# Nanobody substitutions against a thioredoxin domain-containing protein

The target was a thioredoxin domain-containing protein.

Target sequence: MAMRIHRPREDAEFTFILGMSGVPVLAYFIGTWPKAIEPCRVMDLVVGGIADEYTGRLTAARVDIARCPAATERYGITGAPSYVLLKEGEAVAHGTGPMTIAEMREFVDGHL

Starting nanobody, numbered sequentially along the chain: EVQLVESGGGVVQPGGSLRLSCAASGFTFSKRTMYWYRQAAGIERELIAYIGSRGLTYYVDSVKGRFTISRDNSENTMYLQMNSLRAEDTGLYYCARRKDGSPDIDPNDLELFHWGQGTLVTVSS

Structure prediction before any mutation:
């Protein structure tokens, strides 16, 4: 069963997702500190909508900054929410801050 | 047409080393994640390692620390350096490239990959 949004528990699981996806991966980085909670919760809904819209063309991964420190460092993530569109593990686009679904669609479309 | 050709297999004693190669053609090798699988007699192929286009690597626990995957993008070739070989490492070793078009990430779904023909590794005293 193909999952639309993967939730790796650690860097090894994120690395697995990046290697095994046959389509680009939208990685969105979330934080659990007080100021990050509500914006990241909203982005769960936005990314969920994007994953549904782009079924078959995109895989989404919800990356916890604290649990995946190597990914966080590798892609230069300094806050949450943040986004990286990945093709074969290579970042082709970066984004920061809350996005509407329309903004996320433009972010993704510009790089697919 | 995607083509993958493995080489470097052979017979080696336990504790020995071998270096496998996978020559690739028919696609832009430098942009693709490449995989090593192995198949022991009577068992389905299993993933053992992969390497991303920028060098991100993964190893299953049974080979971690003993095997090293690498790539030379100028030669369109992937390698598997196998050290401290054991009898249970005996099998047919395949290189693979993920097919496009599906978000499925099940490494056991063998139809998701393009395959080489395999190179035989035998570890025996």
């Amino acid at each position: 069963m193909a999952m639309r949004i993967h939730r790796p528990r650690e860097d090894a699981e994120f690395t697995f997702i990046l290697g095994m996806s046959g389509v680009p991966v939208l990685a969105y980085f979330i934080g659990t500190w007080p100021k990050a909670i509500e914006p990241c919760r909203v982005m769960d809904l936005v990314v969920g909508g994007i994953a549904d819209e782009y079924t078959g063309r995109l895989t989404a991964a919800r990356v916890d900054i604290a649990r995946c420190p190597a990914a966080t460092e590798r892609y230069g993530i300094t806050g949450a929410p943040s986004y990286v569109l990945l093709k074969e593990g290579e970042a082709v686009a970066h984004g920061t801050g809350p996005m509407t679904i329309a903004e996320m669609r433009e972010f993704v479309d510009g790089h697919l | 047409e995607v083509q993958l050709v493995e080489s470097g297999g052979g017979v080696v004693q336990p504790g020995g080393s071998l270096r496998l190669s996978c020559a690739a053609s028919g696609f832009t090798f430098s942009k693709r994640t490449m995989y090593w699988y192995r198949q022991a007699a009577g068992i389905e192929r299993e993933l053992i390692a992969y390497i991303g286009s920028r060098g991100l690597t993964y190893y299953v626990d049974s080979v971690k620390g003993r095997f090293t995957i690498s790539r030379d993008n100028s030669e369109n070739t992937m390698y598997l350096q196998m050290n401290s070989l054991r009898a249970e490492d005996t099998g047919l070793y395949y290189c693979a490239r993920r097919k496009d078009g599906s978000p499925d990430i099940d490494p056991n779904d063998l139809e998701l990959f393009h395959w080489g023909q395999g190179t035989l590794v035998t570890v025996s005293s």

All structures and binding effects here were predicted by a model, and experiments might show otherwise.

## CDR3, CDR1 and the surface around target Met20 and Glu88

Design 1 made the substitution Ile105→Leu in CDR3, where the isoleucine had rested against target His6, Phe16, Ile17, Met20 and Ser21. The modelled interface deteriorated sharply, and the starting nanobody remained the parent. The variant could not be placed reliably on the target. Since both side chains are hydrophobic and equal in size, the position of the branch probably mattered.

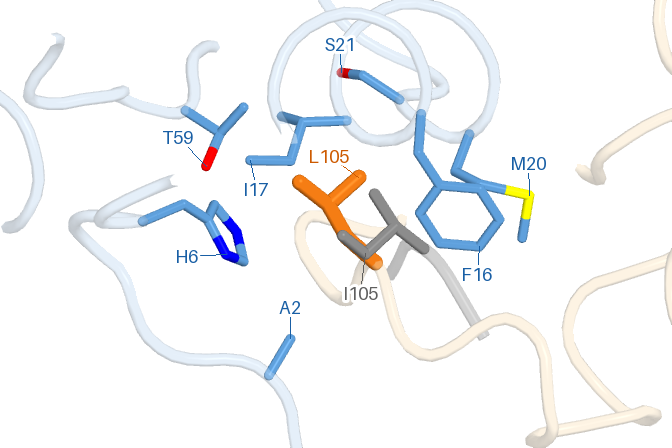
Ile105→Leu near target His6, Phe16 and Met20, with the old side chain gray, the new one orange and target residues blue. Here and below, any dashes link polar atoms that lie close in one sampled model; some don't hold up in repeat predictions, and the text doesn't count them.

Design 2 combined Thr33→Arg, Tyr58→Phe and Pro103→Ala. Thr33 had hydrogen-bonded to target Glu88, Tyr58 had grazed target Thr15, and Pro103 had leaned on target Gly56. This design was far superior by the score and became the parent. Arg33 formed a salt bridge with Glu88 and hydrogen-bonded to the target backbone at Leu18, Gly19 and Ser21. Phe58 settled against target Thr15 and Phe16, while Ala103 made only glancing contact. Arginine plausibly suited both the acid and the exposed carbonyls at the end of a helix, although its contribution was not isolated.

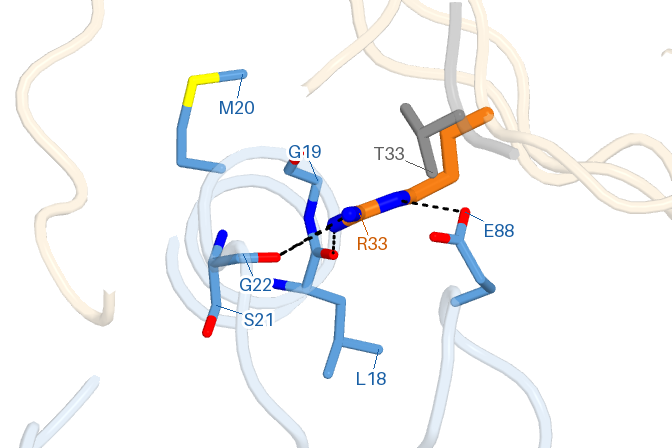
Thr33→Arg beside target Leu18, Gly19, Ser21 and Glu88.

Design 3 introduced Asp100→Glu, where the aspartate had sat near the like charge of target Glu88. The predicted effect was positive, and Glu100 was carried forward. It too lay close to Glu88, so the contacts did not explain the gain.

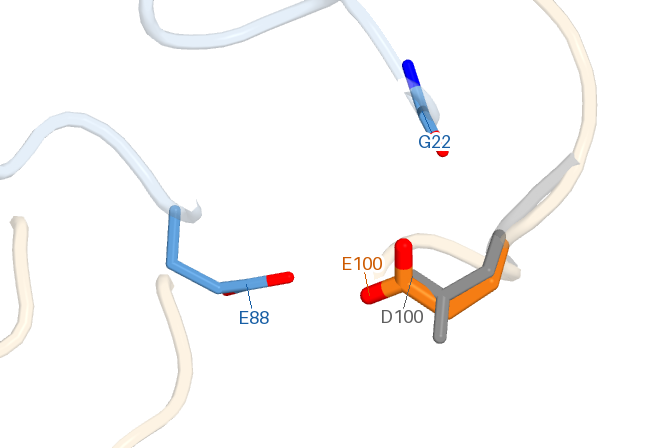
Asp100→Glu with target Gly22 and Glu88.

## The CDRs along the target helix and neighbouring loops

Design 4 carried Arg54→Lys, Gly101→Tyr and Phe113→Ile. Arg54 had touched target Glu90 and hydrogen-bonded to it through its own backbone, Gly101 had paired backbone to backbone with target Gly22, and Phe113 had brushed target Met20. By the score, the result was far inferior to the parent. No dependable binding geometry emerged. Losing a flexible glycine may have contributed.

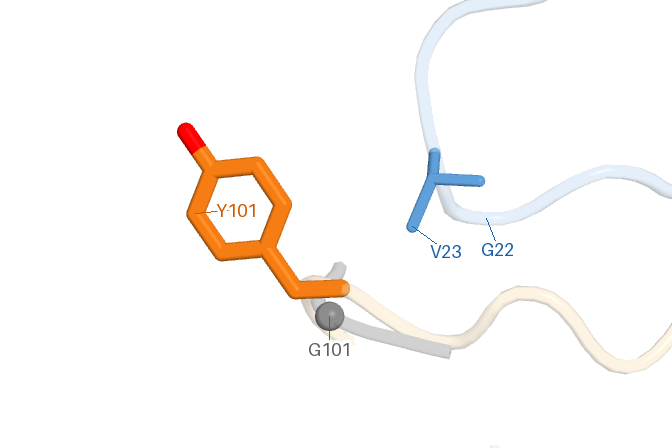
Gly101→Tyr next to target Gly22 and Val23.

Design 5 changed only Tyr50→Asn in CDR2. The tyrosine had lain against target Thr15 and Gly19 and hydrogen-bonded to their backbone. The predicted effect was strongly negative, and the nanobody's placement became uncertain. Asparagine can form hydrogen bonds, but it presumably lacked the reach and broad packing surface of the ring.

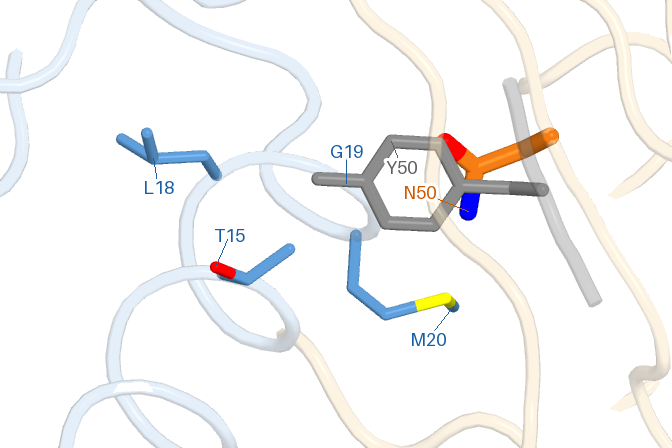
Tyr50→Asn with target Thr15, Leu18, Gly19 and Met20.

Design 6 made Arg33→Ile, Phe58→Tyr and Ala103→Gly. In the parent, Arg33 had linked the target's helix end to Glu88, Phe58 had covered target Thr15 and Phe16, and Ala103 had met target Gly56. The modelled interface deteriorated. Ile33 kept its backbone bond to Glu88 but lost the salt bridge and the bonds to the helix end, a likely cost of a nonpolar side chain. Tyr58 preserved the ring's contacts, and Gly103 only skimmed the surface.

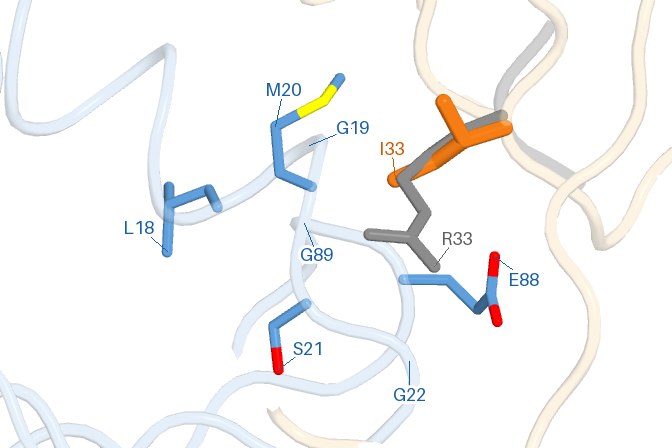
Arg33→Ile among target Leu18, Gly19, Ser21 and Glu88.

Design 7 brought together Leu56→Trp, Ser102→Phe and Ile105→Leu. Leu56 had contacted target Thr15 and Arg74, Ser102 had shared a backbone hydrogen bond with target Gly22, and Ile105 had nestled against target His6, Met20 and Ser21. The score rated the design far inferior. Trp56 kept only Arg74, Phe102 retained the backbone bond, and Leu105 added target Ile17. These modest shifts did not account for so large a loss, though the bulky rings may have fitted poorly.

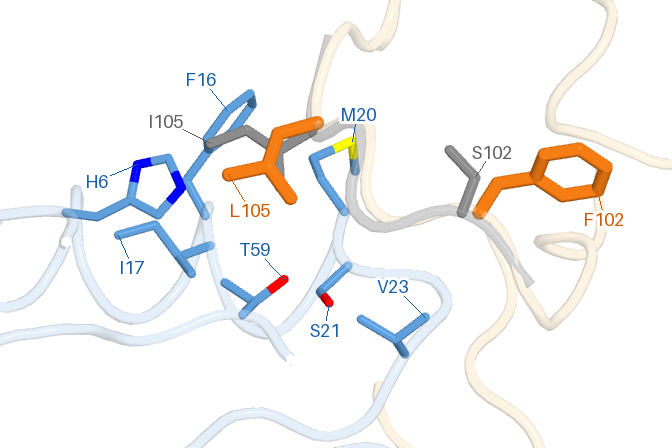
Ile105→Leu and Ser102→Phe near target His6, Ile17, Met20 and Val23.

Design 8 comprised Tyr50→Ser, Ile105→Phe and Pro107→Met. All three old residues had touched the target helix: Tyr50 at Thr15 and Gly19, Ile105 at Met20, and Pro107 at Phe16. A large deterioration of the modelled interface followed, with no credible docked arrangement. Removing the Tyr50 ring, already costly in design 5, could have been enough.

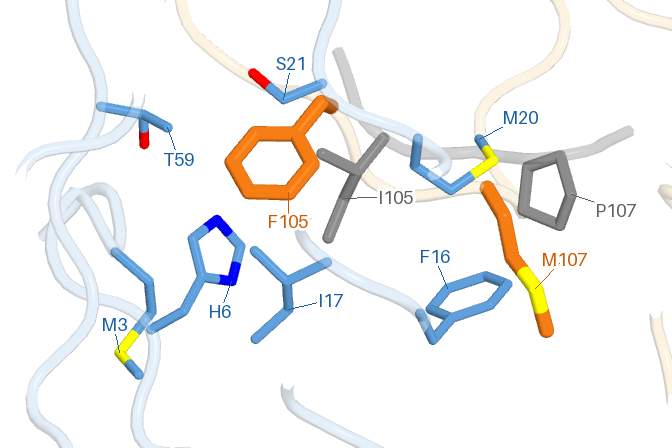
Ile105→Phe and Pro107→Met with target His6, Phe16 and Met20.

## CDR3 and the target loop at Gly22

Design 9 contained Tyr35→Gln, Glu100→Lys and Ala103→Leu. Tyr35 had lain over target Gly19 and Met20, hydrogen-bonding to the Gly19 backbone. Glu100 had been near target Glu88, and Ala103 against target Gly56. The predicted effect was heavily negative, and the model settled on no clear complex. Any benefit from reversing the charge near Glu88 was perhaps outweighed by the lost tyrosine or by crowding at position 103.

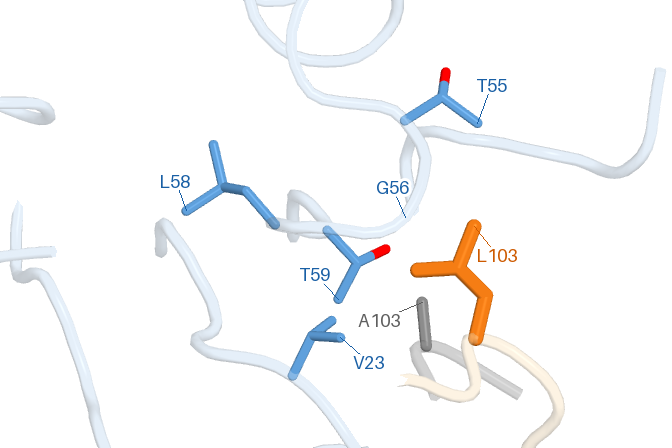
Ala103→Leu beside target Val23, Gly56 and Thr59.

Design 10 isolated Gly101→Tyr, at the glycine whose backbone had bonded to target Gly22. It proved inferior by the score. Tyr101 lost that bond and made only faint contact with target Gly22, Val23 and Gly56. Glycine probably allowed a loop conformation that tyrosine could not easily adopt.

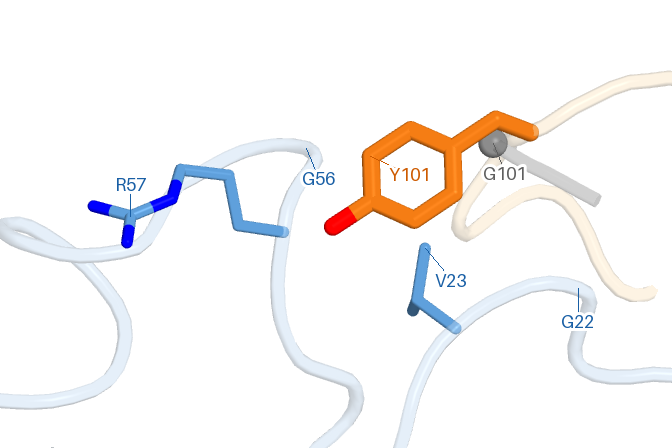
Gly101→Tyr with target Gly22, Val23 and Gly56.

Design 11 joined Arg98→Leu, Gly101→Asn and Pro107→Leu. Arg98 had hydrogen-bonded to the backbone of target Met20 and rested on target Gly22, which also partnered binder Gly101. Pro107 had touched target Phe16. The modelled interface deteriorated severely, leaving no trustworthy contacts to inspect. CDR3 may have lost its hold on the target backbone.

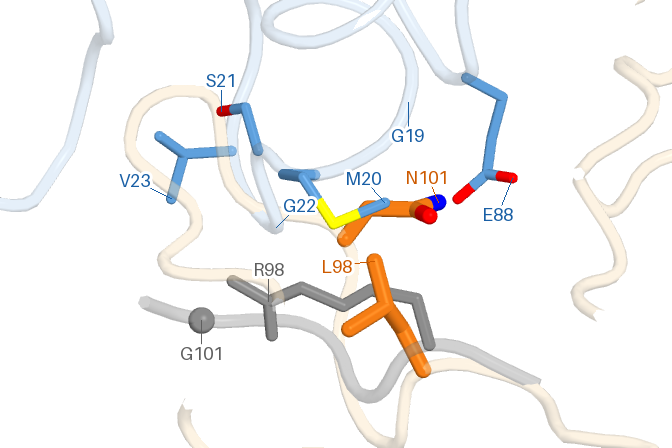
Arg98→Leu and Gly101→Asn, overlaid on the parent's pose, near target Met20, Gly22 and Glu88.

Design 12 introduced Lys31→Glu, Ser102→Gly and Ala103→Gly. Lys31 had just reached target Glu88, Ser102 had bonded to the target backbone at Gly22, and Ala103 had abutted target Gly56. Together they had a negative predicted effect. Glu31 stayed peripheral and Gly102 kept the bond, but Gly103 no longer met Gly56, and binder Arg98 lost its packing against Gly22. A run of glycines may have left the loop too loose.

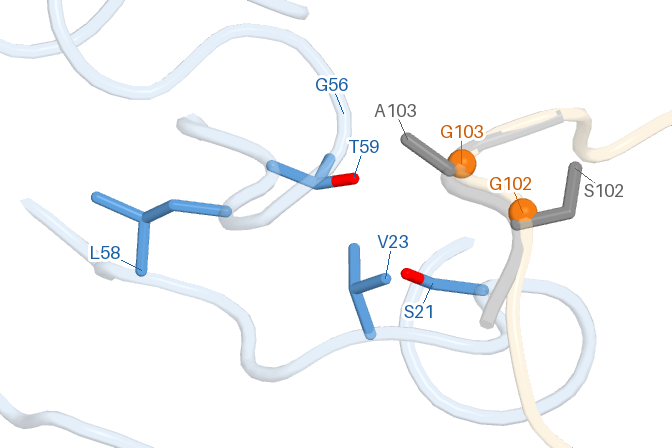
Ala103→Gly and Ser102→Gly near target Ser21, Val23 and Gly56.

Design 13 made Arg98→Thr alone, replacing the side chain that had reached target Met20 and Gly22. The score placed it as inferior to the parent. Thr98, probably too short, had no lasting contact with the target. Binder Ala103 and Ile105 gained backbone bonds to Gly22 and Met20 respectively, but binder Tyr35 and Leu47 lost some packing against the helix.

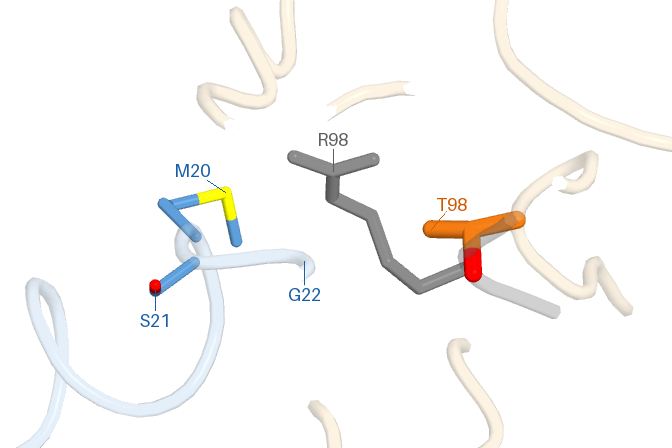
Arg98→Thr with target Met20, Ser21 and Gly22.

## CDR2 and the rim of the interface

Design 14 combined Phe58→Ile, Arg98→Ser and Glu100→His. Phe58 had lain against target Thr15 and Phe16, Arg98 had bonded to target Met20, and Glu100 had neighboured target Glu88. The predicted effect was strongly negative, and no binding orientation was well defined. Shortening residue 98 likely contributed, as in design 13, and the other substitutions may have deepened the loss.

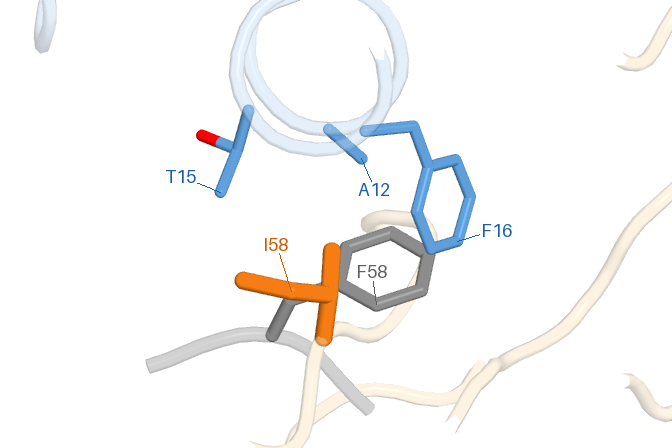
Phe58→Ile beside target Ala12, Thr15 and Phe16.

Design 15 carried Thr57→Ile in CDR2 with Leu110→Glu and Leu112→Arg in CDR3. Thr57 had scarcely met target Thr15, and neither leucine had made persistent contact. The modelled interface improved, and all three substitutions passed into the new parent. The new residues were just as peripheral, so contacts offered no explanation. The charged side chains might have suited solvent exposure or steadied CDR3.

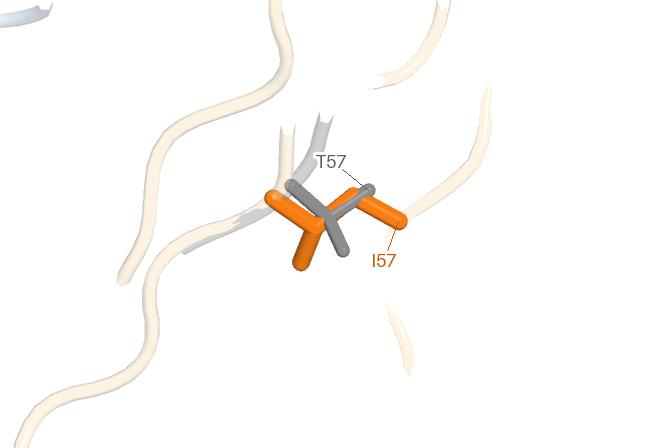
Thr57→Ile, with no target residue near enough to be drawn.

## CDR1 and the end of the target helix

Design 16 made Arg33→Lys, Ala103→Gly and Asp104→His. Arg33 had bridged the helix end and target Glu88, Ala103 had touched target Gly56, and Asp104 had grazed target Met20. The design was far inferior by the score. Lys33 kept the hydrogen bonds but lost the salt bridge, Gly103 and His104 made only light contact, and binder Arg54 gained a salt bridge to target Glu90. Lysine's single amino group probably could not span the partners reached by arginine's broad guanidinium, although the other substitutions may also have mattered.

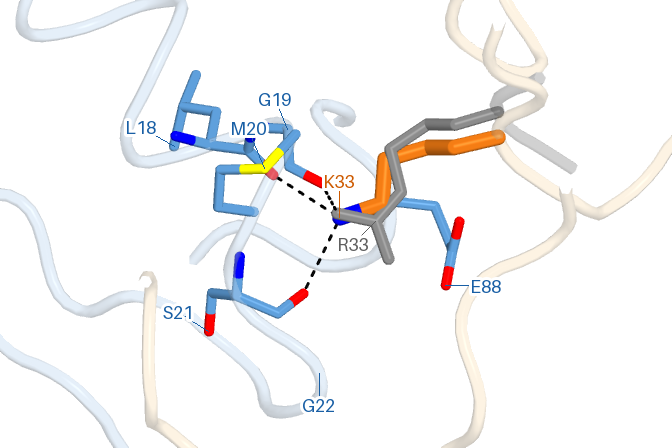
Arg33→Lys with target Leu18, Gly19, Ser21 and Glu88.

Design 17 comprised Arg33→Gly, Tyr50→Asn and Arg98→Ser. Each old side chain had hydrogen-bonded to the target backbone between Thr15 and Ser21. The modelled interface deteriorated greatly, and no reliable complex formed. The replacements were all shorter and presumably could not reach that backbone.

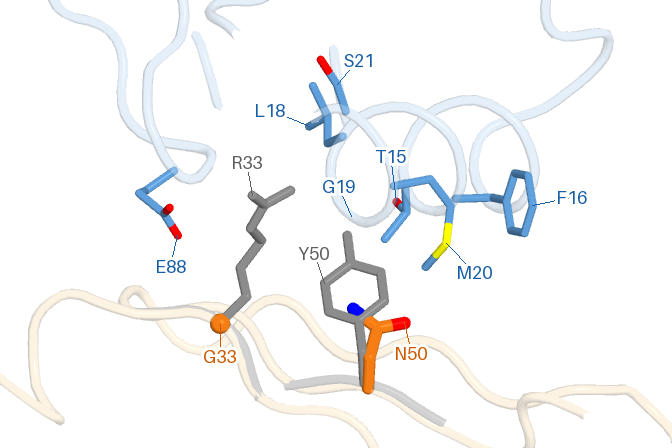
Arg33→Gly and Tyr50→Asn, overlaid on the parent's pose, near target Thr15, Gly19 and Glu88.

Design 18 introduced Arg33→Tyr, Tyr35→Trp and Ser102→Ala. Arg33 and Tyr35 had converged on target Gly19, while Ser102 had paired with the backbone of target Gly22. The predicted effect was large and negative, with the docking left unresolved. The new rings may have crowded the helix end while removing the charge that complemented target Glu88.

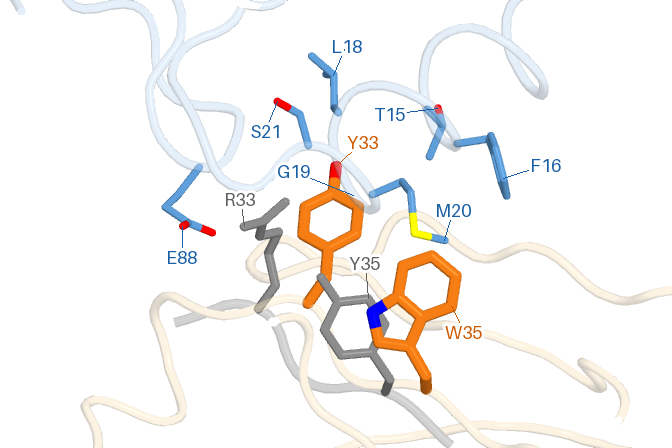
Arg33→Tyr and Tyr35→Trp near target Gly19, Met20 and Glu88.

## The interface as a whole

Design 15 was the best overall, far superior to the start by the score and with a confidently predicted interface. It carried Thr33→Arg, Thr57→Ile, Tyr58→Phe, Asp100→Glu, Pro103→Ala, Leu110→Glu and Leu112→Arg.

Final sequence: EVQLVESGGGVVQPGGSLRLSCAASGFTFSKRRMYWYRQAAGIERELIAYIGSRGLIFYVDSVKGRFTISRDNSENTMYLQMNSLRAEDTGLYYCARRKEGSADIDPNDEERFHWGQGTLVTVSS

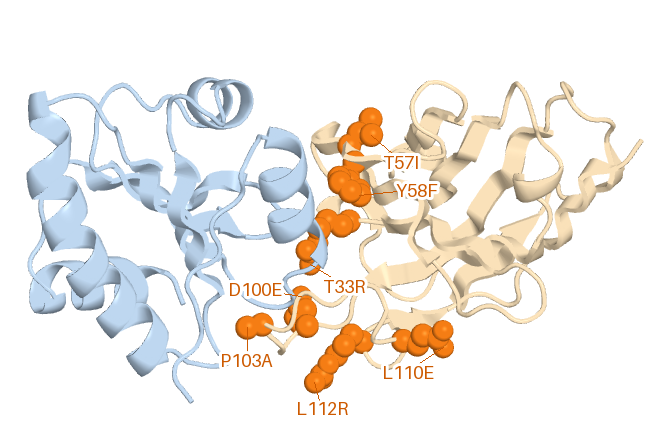
The final complex, with the target pale blue, the nanobody pale orange and side chains that differ from the start as orange spheres.

The predictions favored a binder that hydrogen-bonded to the target backbone from Thr15 to Gly22. This called for long donors: arginine at binder position 33, which also paired with target Glu88, arginine at 98, and tyrosines at 35 and 50. Binder Gly101 and the backbone of residue 102 held target Gly22, while the nanobody's nonpolar Leu47, Phe58, Ile105 and Pro107 covered the patch at target Phe16 and Met20.

Single substitutions supported Tyr50, Arg98, Gly101, Ile105 and glutamate over aspartate at 100, whereas the case for Arg33 and Tyr35 rested on contacts and combined changes. The predictions argued against shortening the donors, adding bulk at 101, or treating even leucine as interchangeable with Ile105.